Nanobody substitutions against a Clostridium DUF1659 protein

The starting design was a 121-residue nanobody (VHH) that lay against helical and strand residues of a DUF1659 domain-containing protein from Clostridium, using its framework as well as its CDR loops. All structures and binding changes here were computed, and none was checked by measurement.

Target sequence: MAISSIKTSSSVLLTYKDGVNSKGEAIYKNQRFSKIKVVAKDEDVYSIAGAMANLLMNDVTEITREDKSKLIEA

Starting nanobody: QVQLVESGGGLVQAGGSLRLSCAASGYLDSYLVVGWFRQAPGKEREGVAAMNLSSGTTLYADSVKGRFTISRDKGKNTVYLQMDSLKPEDTATYYCAAAKDPYSRRDDAQWGQGTQVTVSS

Backbone model:
């Protein structure tokens, strides 16, 4: 008996600085991009998300890949 | 260096469709990514959709997923944005841009001049 997982969806979350508040503290925001093929390589996902953020002059601090998986008994 | 020209914008009623074109002059395959962006008056420019030109991997902003589709016709050296189920919130100037790598800044990328999309309620 084996448990396996099947990826069902992939997305990427960008975290970036979006200015400072009145106390001089950094304001962080997120943007999610979705409908990424689950088989897409991490370097492809990174390159597209990174390029989008840099073209917008956003100060990206973190790029997170999010995958959903279904757990099944094989 | 490629030059990009957007077309296909216009006035459309909510629920309608438009297809934007980003025609490239020059060798687009030397670039890593083409993306669609938009900017409404008084707002910051935001990313809409992008495609890795080698792998074909695509991604979409959550605000447009399921409604917009990015595609490419390599033979016509053109990238498209099919926009369905348009909403007044989609009203903006739409730009395409191409970047050679994931670290390109706005000034290092090639941008089109923009095409206006107006969605009436």
């Amino acid at each position: 008996m084996a448990i396996s997982s099947i990826k069902t969806s992939s997305s990427v979350l960008l975290t970036y600085k979006d200015g400072v508040n009145s106390k001089g503290e950094a304001i962080y925001k997120n943007q999610r991009f979705s409908k990424i093929k689950v088989v897409a390589k991490d370097e492809d996902v990174y390159s597209i998300a990174g390029a989008m953020a840099n073209l917008l002059m956003n100060d990206v601090t973190e790029i997170t890949r999010e995958d959903k998986s279904k757990l099944i008994e094989a | 260096q490629v030059q990009l020209v957007e077309s296909g914008g216009g006035l459309v009623q909510a629920g309608g469709s438009l297809r934007l074109s980003c025609a490239a002059s020059g060798y687009l395959d030397s670039y890593l990514v083409v993306g669609w962006f938009r900017q409404a008056p008084g707002k910051e420019r935001e990313g809409v959709a992008a495609m890795n030109l080698s792998s074909g991997t695509t991604l979409y902003a959550d605000s447009v997923k399921g409604r917009f589709t990015i595609s490419r016709d390599k033979g016509k050296n053109t990238v498209y944005l099919q926009m369905d189920s348009l909403k007044p919130e989609d009203t903006a100037t739409y730009y395409c841009a191409a970047a050679k790598d994931p670290y390109s800044r706005r000034d290092d990328a090639q941008w089109g001049q923009g095409t206006q999309v107006t969605v009436s309620s």

Residues are numbered sequentially along each chain, not by an antibody scheme. Binder Val33, Phe37, Leu59 and Trp111 met a hydrophobic target surface that included Ile48, Ala51, Met52 and Leu55, while binder Ser55 hydrogen-bonded to target Asp44. Binder Tyr60 and Asp62 paired backbone to backbone with the target strand at Ser34 and Arg32. Each step altered the nanobody and was compared with the reference, the best design up to that point.

The first step, V33I in CDR1, was predicted to improve binding. Valine had packed against target Ala51, and isoleucine kept that contact while also reaching Ile48. The extra carbon probably filled space against the hydrophobic helix face. This variant became the reference.

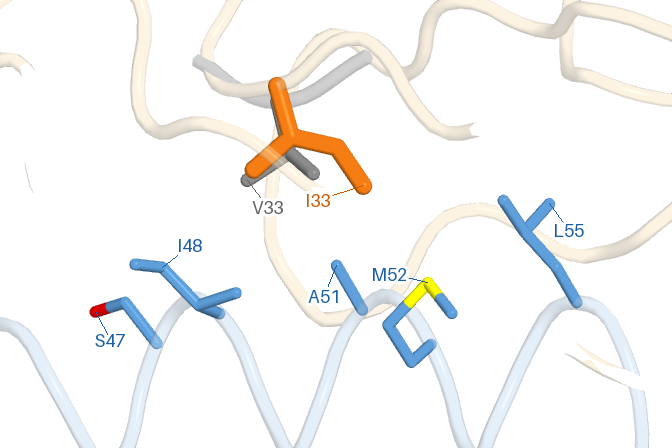
V33I near target Ile48, Ala51 and Met52, with the old side chain gray, the new one orange and target residues blue. Dashes in these pictures mark polar contacts in a single prediction; the text follows the consensus of the predictions, so the two can differ.

Under S55H in CDR2, the modelled interface became weaker. Serine had hydrogen-bonded to target Asp44, whereas histidine only rested against it. The ring may have been too bulky for a site suited to a small hydroxyl group, and serine stayed.

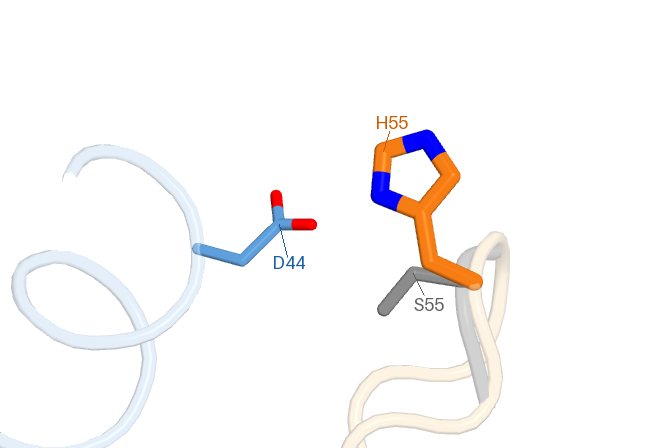
S55H beside target Asp44.

With T58I in CDR2, the reference was matched in predicted binding. Both side chains only grazed target Lys35 and Ile36, so added hydrophobicity seemingly had little to act on. Binder Asn52 and Thr57 lost hydrogen bonds to target Asp44 while other contacts formed, and the substitution was not kept.

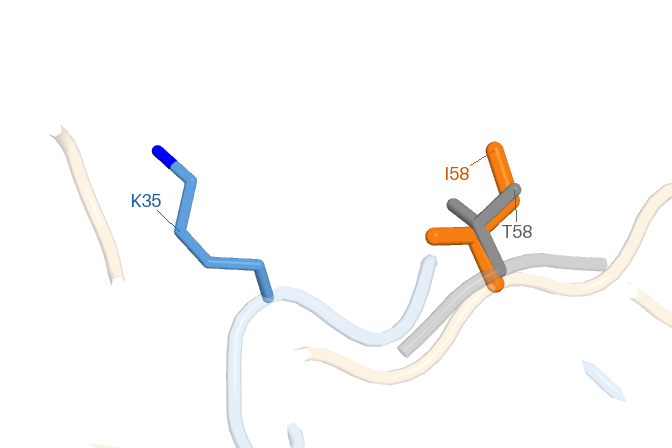
T58I beside target Lys35.

Predicted binding after L59M in CDR2 was stronger. Leucine had packed against target Phe33, Ile36 and Ile48; methionine held these and added Ala49 and Met52. Its longer, flexible chain plausibly fitted better into this hydrophobic patch between strand and helix. Met59 was carried forward.

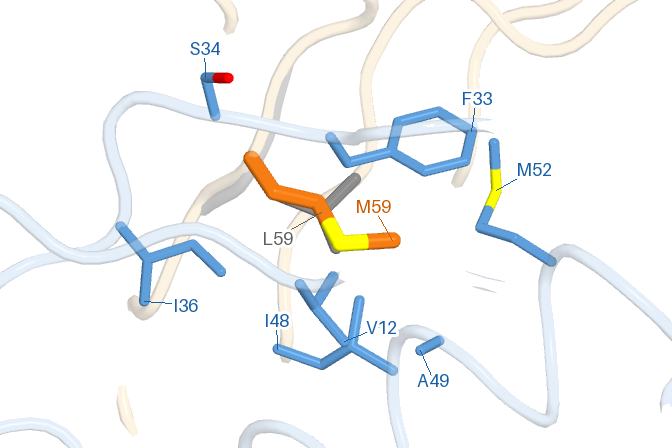
L59M among target Phe33, Ile36, Ile48, Ala49 and Met52.

When L32P in CDR1 and D101P in CDR3 were tried together, the model came out ahead of the reference. Binder Leu32 had touched target Ser47, but Pro32 made no lasting contact, and position 101 went from brushing target Ala51 to brushing Ser47. Binder Met59 traded target Ala49 and Met52 for Val12 and Val45, and binder Ile33 traded Met52 for Ser47. Stiffer loops or removal of the aspartate's charge might have helped, but neither substitution could be credited alone. Both entered the reference.

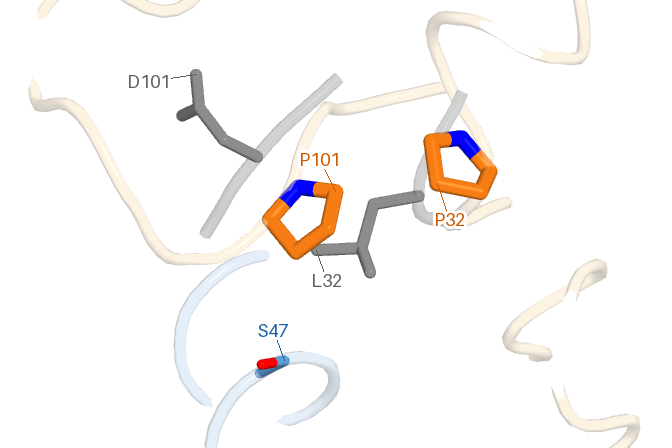
L32P and D101P with target Ser47.

In predicted binding, the S55H variant of this new reference was impaired. This time histidine kept the hydrogen bond to target Asp44, but binder Asn52 and Thr57 came away from target Ile48. Taken with the earlier attempt, this suggested a problem of bulk more than of one missing bond. Serine was retained.

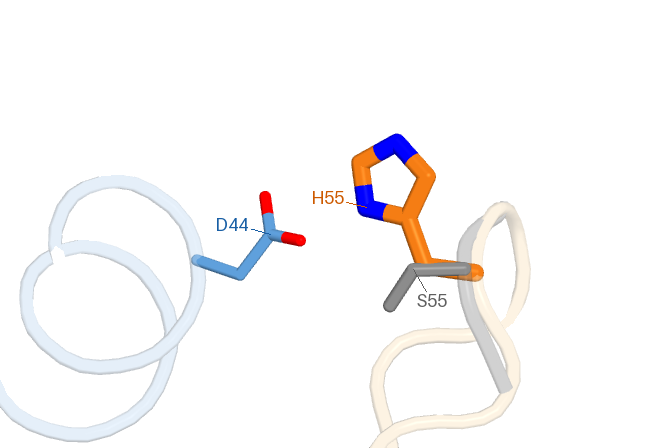
S55H on the proline-containing design, beside target Asp44.

The next step, P101L, left computed binding about where it was. Leucine packed on target Ser47, which proline had only skimmed, while binder Ile33 lost its contact with that residue. Proline thus appeared not to be essential here, though it remained in the reference.

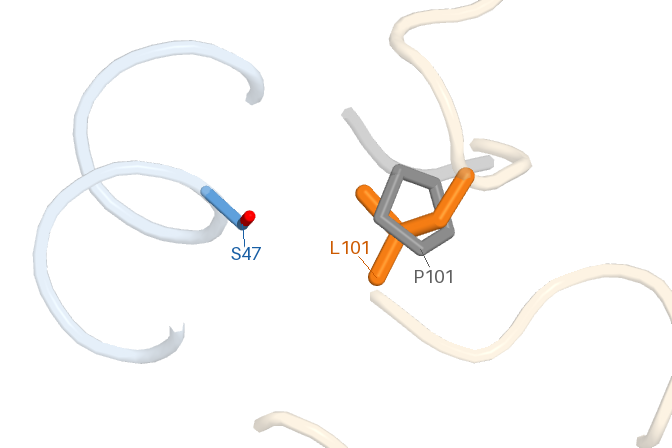
P101L beside target Ser47.

Under M59D, the interface was predicted to be far weaker. Methionine had sat among target Val12, Phe33, Ile36, Val45 and Ile48. With aspartate, the complex could not be modelled reliably, so its contacts were unknown. Burying a charge among nonpolar side chains would probably be very costly, and Met59 stayed.

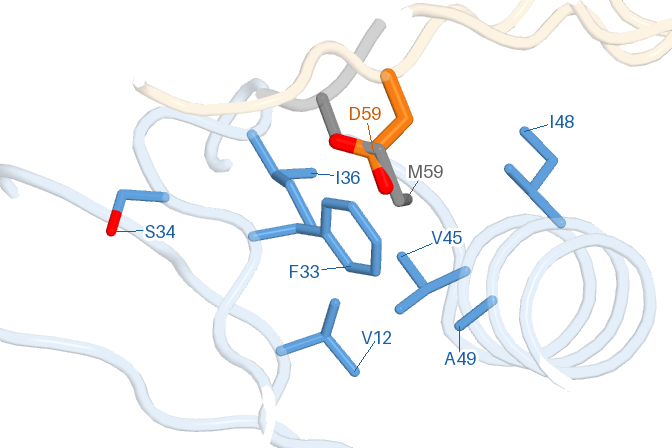
M59D with target Val12, Phe33, Ile36, Val45 and Ile48.

D107E in CDR3 produced a predicted match for the reference. Aspartate had scarcely reached target Asn54, and glutamate made no consistent contact. The position seemed too peripheral for this conservative change to matter, and it was not adopted.

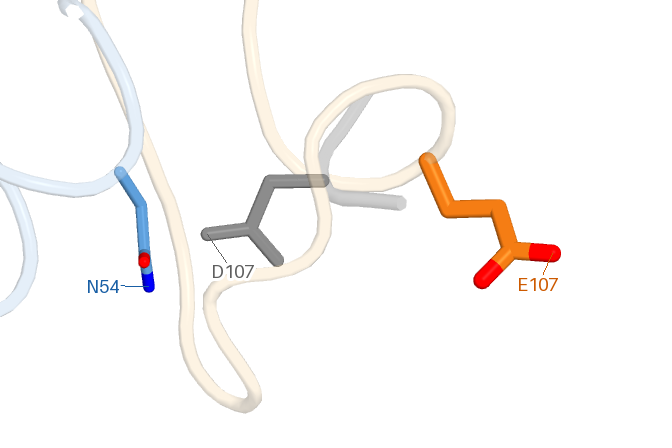
D107E near target Asn54.

Modelled binding after T57K in CDR2 was much weaker. Threonine had hydrogen-bonded to target Asp44 and packed against both it and Ile48. Lysine formed a salt bridge with Asp44 but lost the packing, and binder Asn52 and Ser55 lost their own hydrogen bonds to that aspartate. The charge pair apparently could not replace a close-fitting network of short polar side chains, so Thr57 stayed.

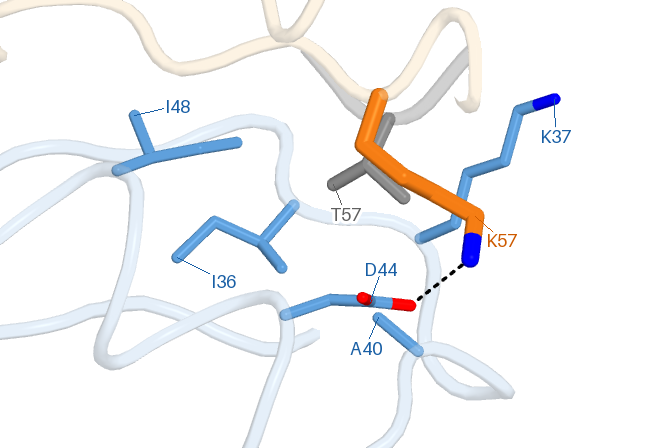
T57K with target Asp44 and Ile48.

Tested together, N52D and T57S in CDR2 fell far behind the reference in the prediction. Binder Asn52 and Thr57 had each bonded to target Asp44 and packed on Ile48. Their replacements made only glancing contacts, and binder Ser55 also let go of Asp44. Aspartate may have repelled the target's carboxylate, and serine lacked threonine's methyl group for packing, but their shares of the loss could not be separated. Neither was kept.

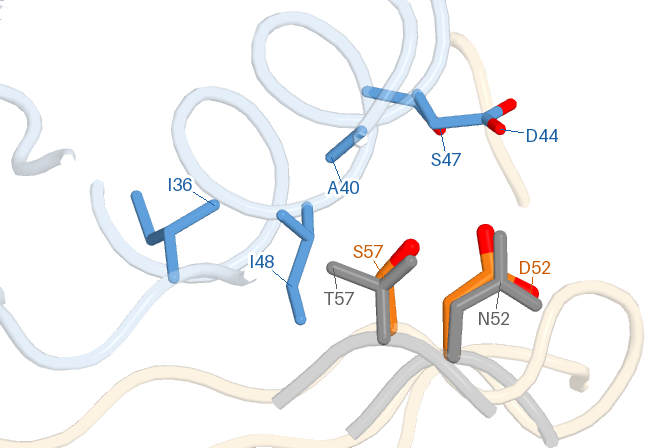
N52D and T57S with target Asp44, Ser47 and Ile48.

As for predicted binding, the Y103H variant in CDR3 was essentially unchanged. Tyrosine had leaned on target Asn54, while histidine had no stable partner, suggesting that this contact contributed little. The reference stood.

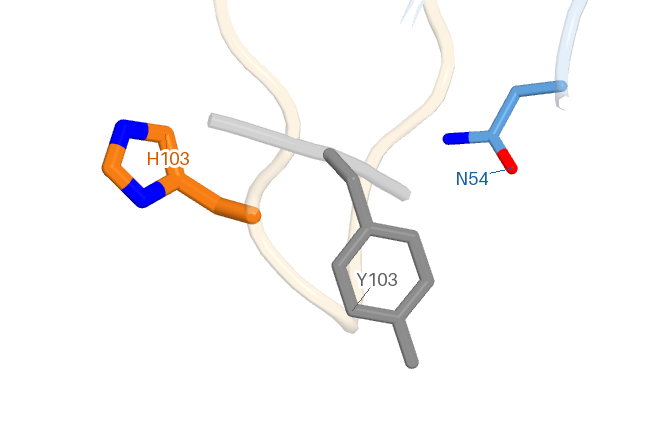
Y103H near target Asn54.

R105N, also in CDR3, made no clear difference to computed binding. Arginine's salt bridge to target Asp59 disappeared, and asparagine found no regular contact. The bridge may have been worth little, or a new hydrogen bond from binder Arg106 to target Asn54 may have offset it. Arg105 was retained.

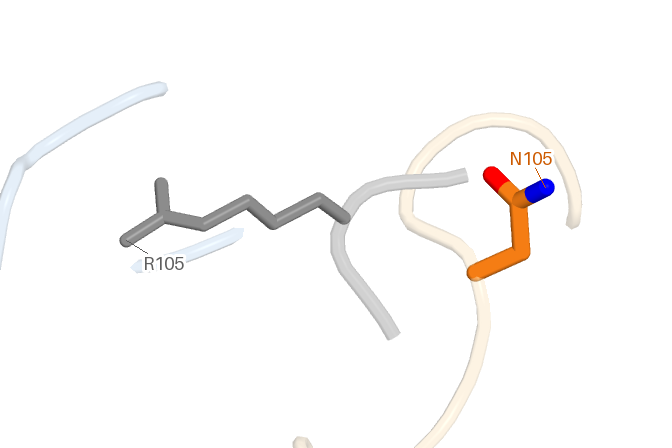
R105N, with the old binder laid onto the new pose and no target residue close enough to be drawn.

Under P102I and Y103F in CDR3, the modelled interface was neither stronger nor weaker. Position 102 had no persistent contact with either side chain, and phenylalanine at 103 lay against target Tyr46 and Gly50 instead of Asn54. The ring seemed to have swapped one minor contact for another, and the pair was set aside.

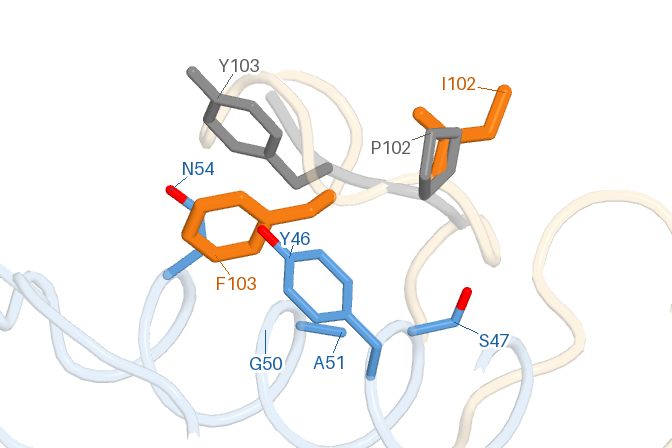
P102I and Y103F with target Tyr46, Gly50 and Asn54.

With S55T, the reference was equalled in predicted binding. Threonine preserved serine's hydrogen bond to target Asp44 and added some packing against it. A small hydroxyl-bearing residue appeared sufficient, and Ser55 stayed.

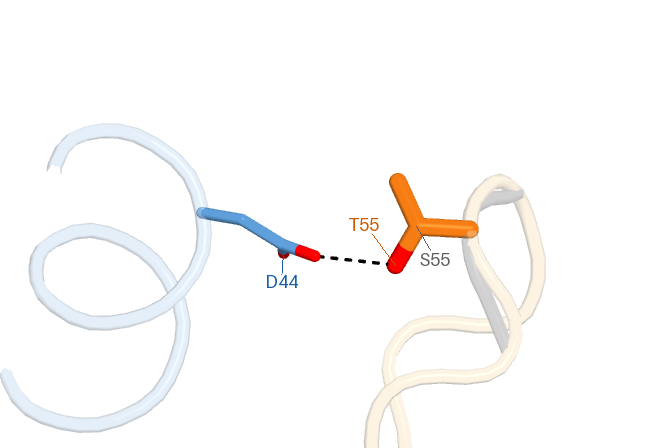
S55T beside target Asp44.

Expected binding after Y103N was about the same. Asparagine only brushed target Asn54, where tyrosine had packed. Like histidine and phenylalanine before it, this suggested little dependence on the side chain at 103, and it was not carried forward.

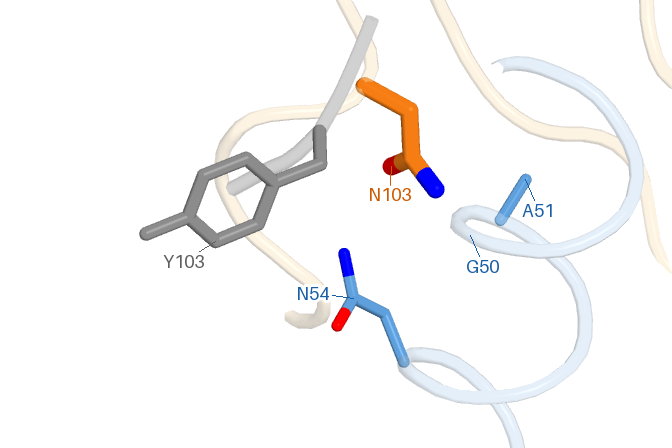
Y103N with target Gly50, Ala51 and Asn54.

The best design overall carried L32P, V33I, L59M and D101P. It was predicted to bind far better than the starting nanobody, and its interface was modelled with confidence.

Final nanobody: QVQLVESGGGLVQAGGSLRLSCAASGYLDSYPIVGWFRQAPGKEREGVAAMNLSSGTTMYADSVKGRFTISRDKGKNTVYLQMDSLKPEDTATYYCAAAKPPYSRRDDAQWGQGTQVTVSS

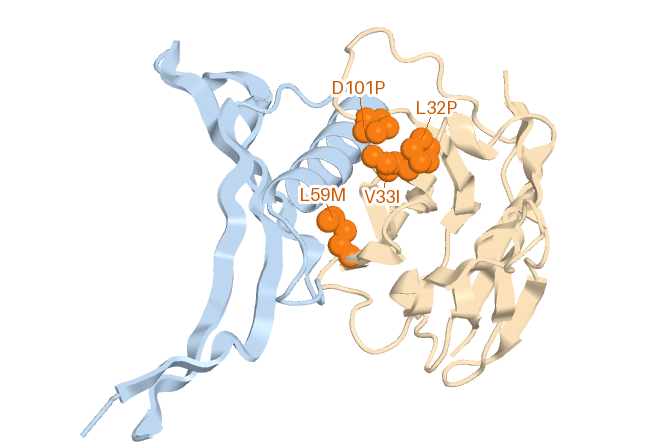
The whole final complex, with the target pale blue, the binder pale orange and side chains that differ from the start as orange spheres.

For this target, the predictions favored well-fitted hydrophobic side chains at the center of the interface: isoleucine at binder position 33 against target Ile48 and Ala51, and methionine at 59 against target Phe33, Ile36 and their neighbors. Around target Asp44 they favored short, neutral hydrogen-bonding residues on the binder, namely Asn52, Thr57 and serine or threonine at 55. Prolines at binder 32 and 101 were favored as a pair, though leucine served equally at 101. Binder Phe37 and Trp111 on target Leu55, and Tyr60 and Asp62 along the target strand, also formed part of the interface but were never varied. Binder positions 58, 102, 103, 105 and 107 tolerated the changes tried without gain. The predictions argued against aspartate at binder 59, histidine at 55, lysine at 57, and aspartate at 52 combined with serine at 57.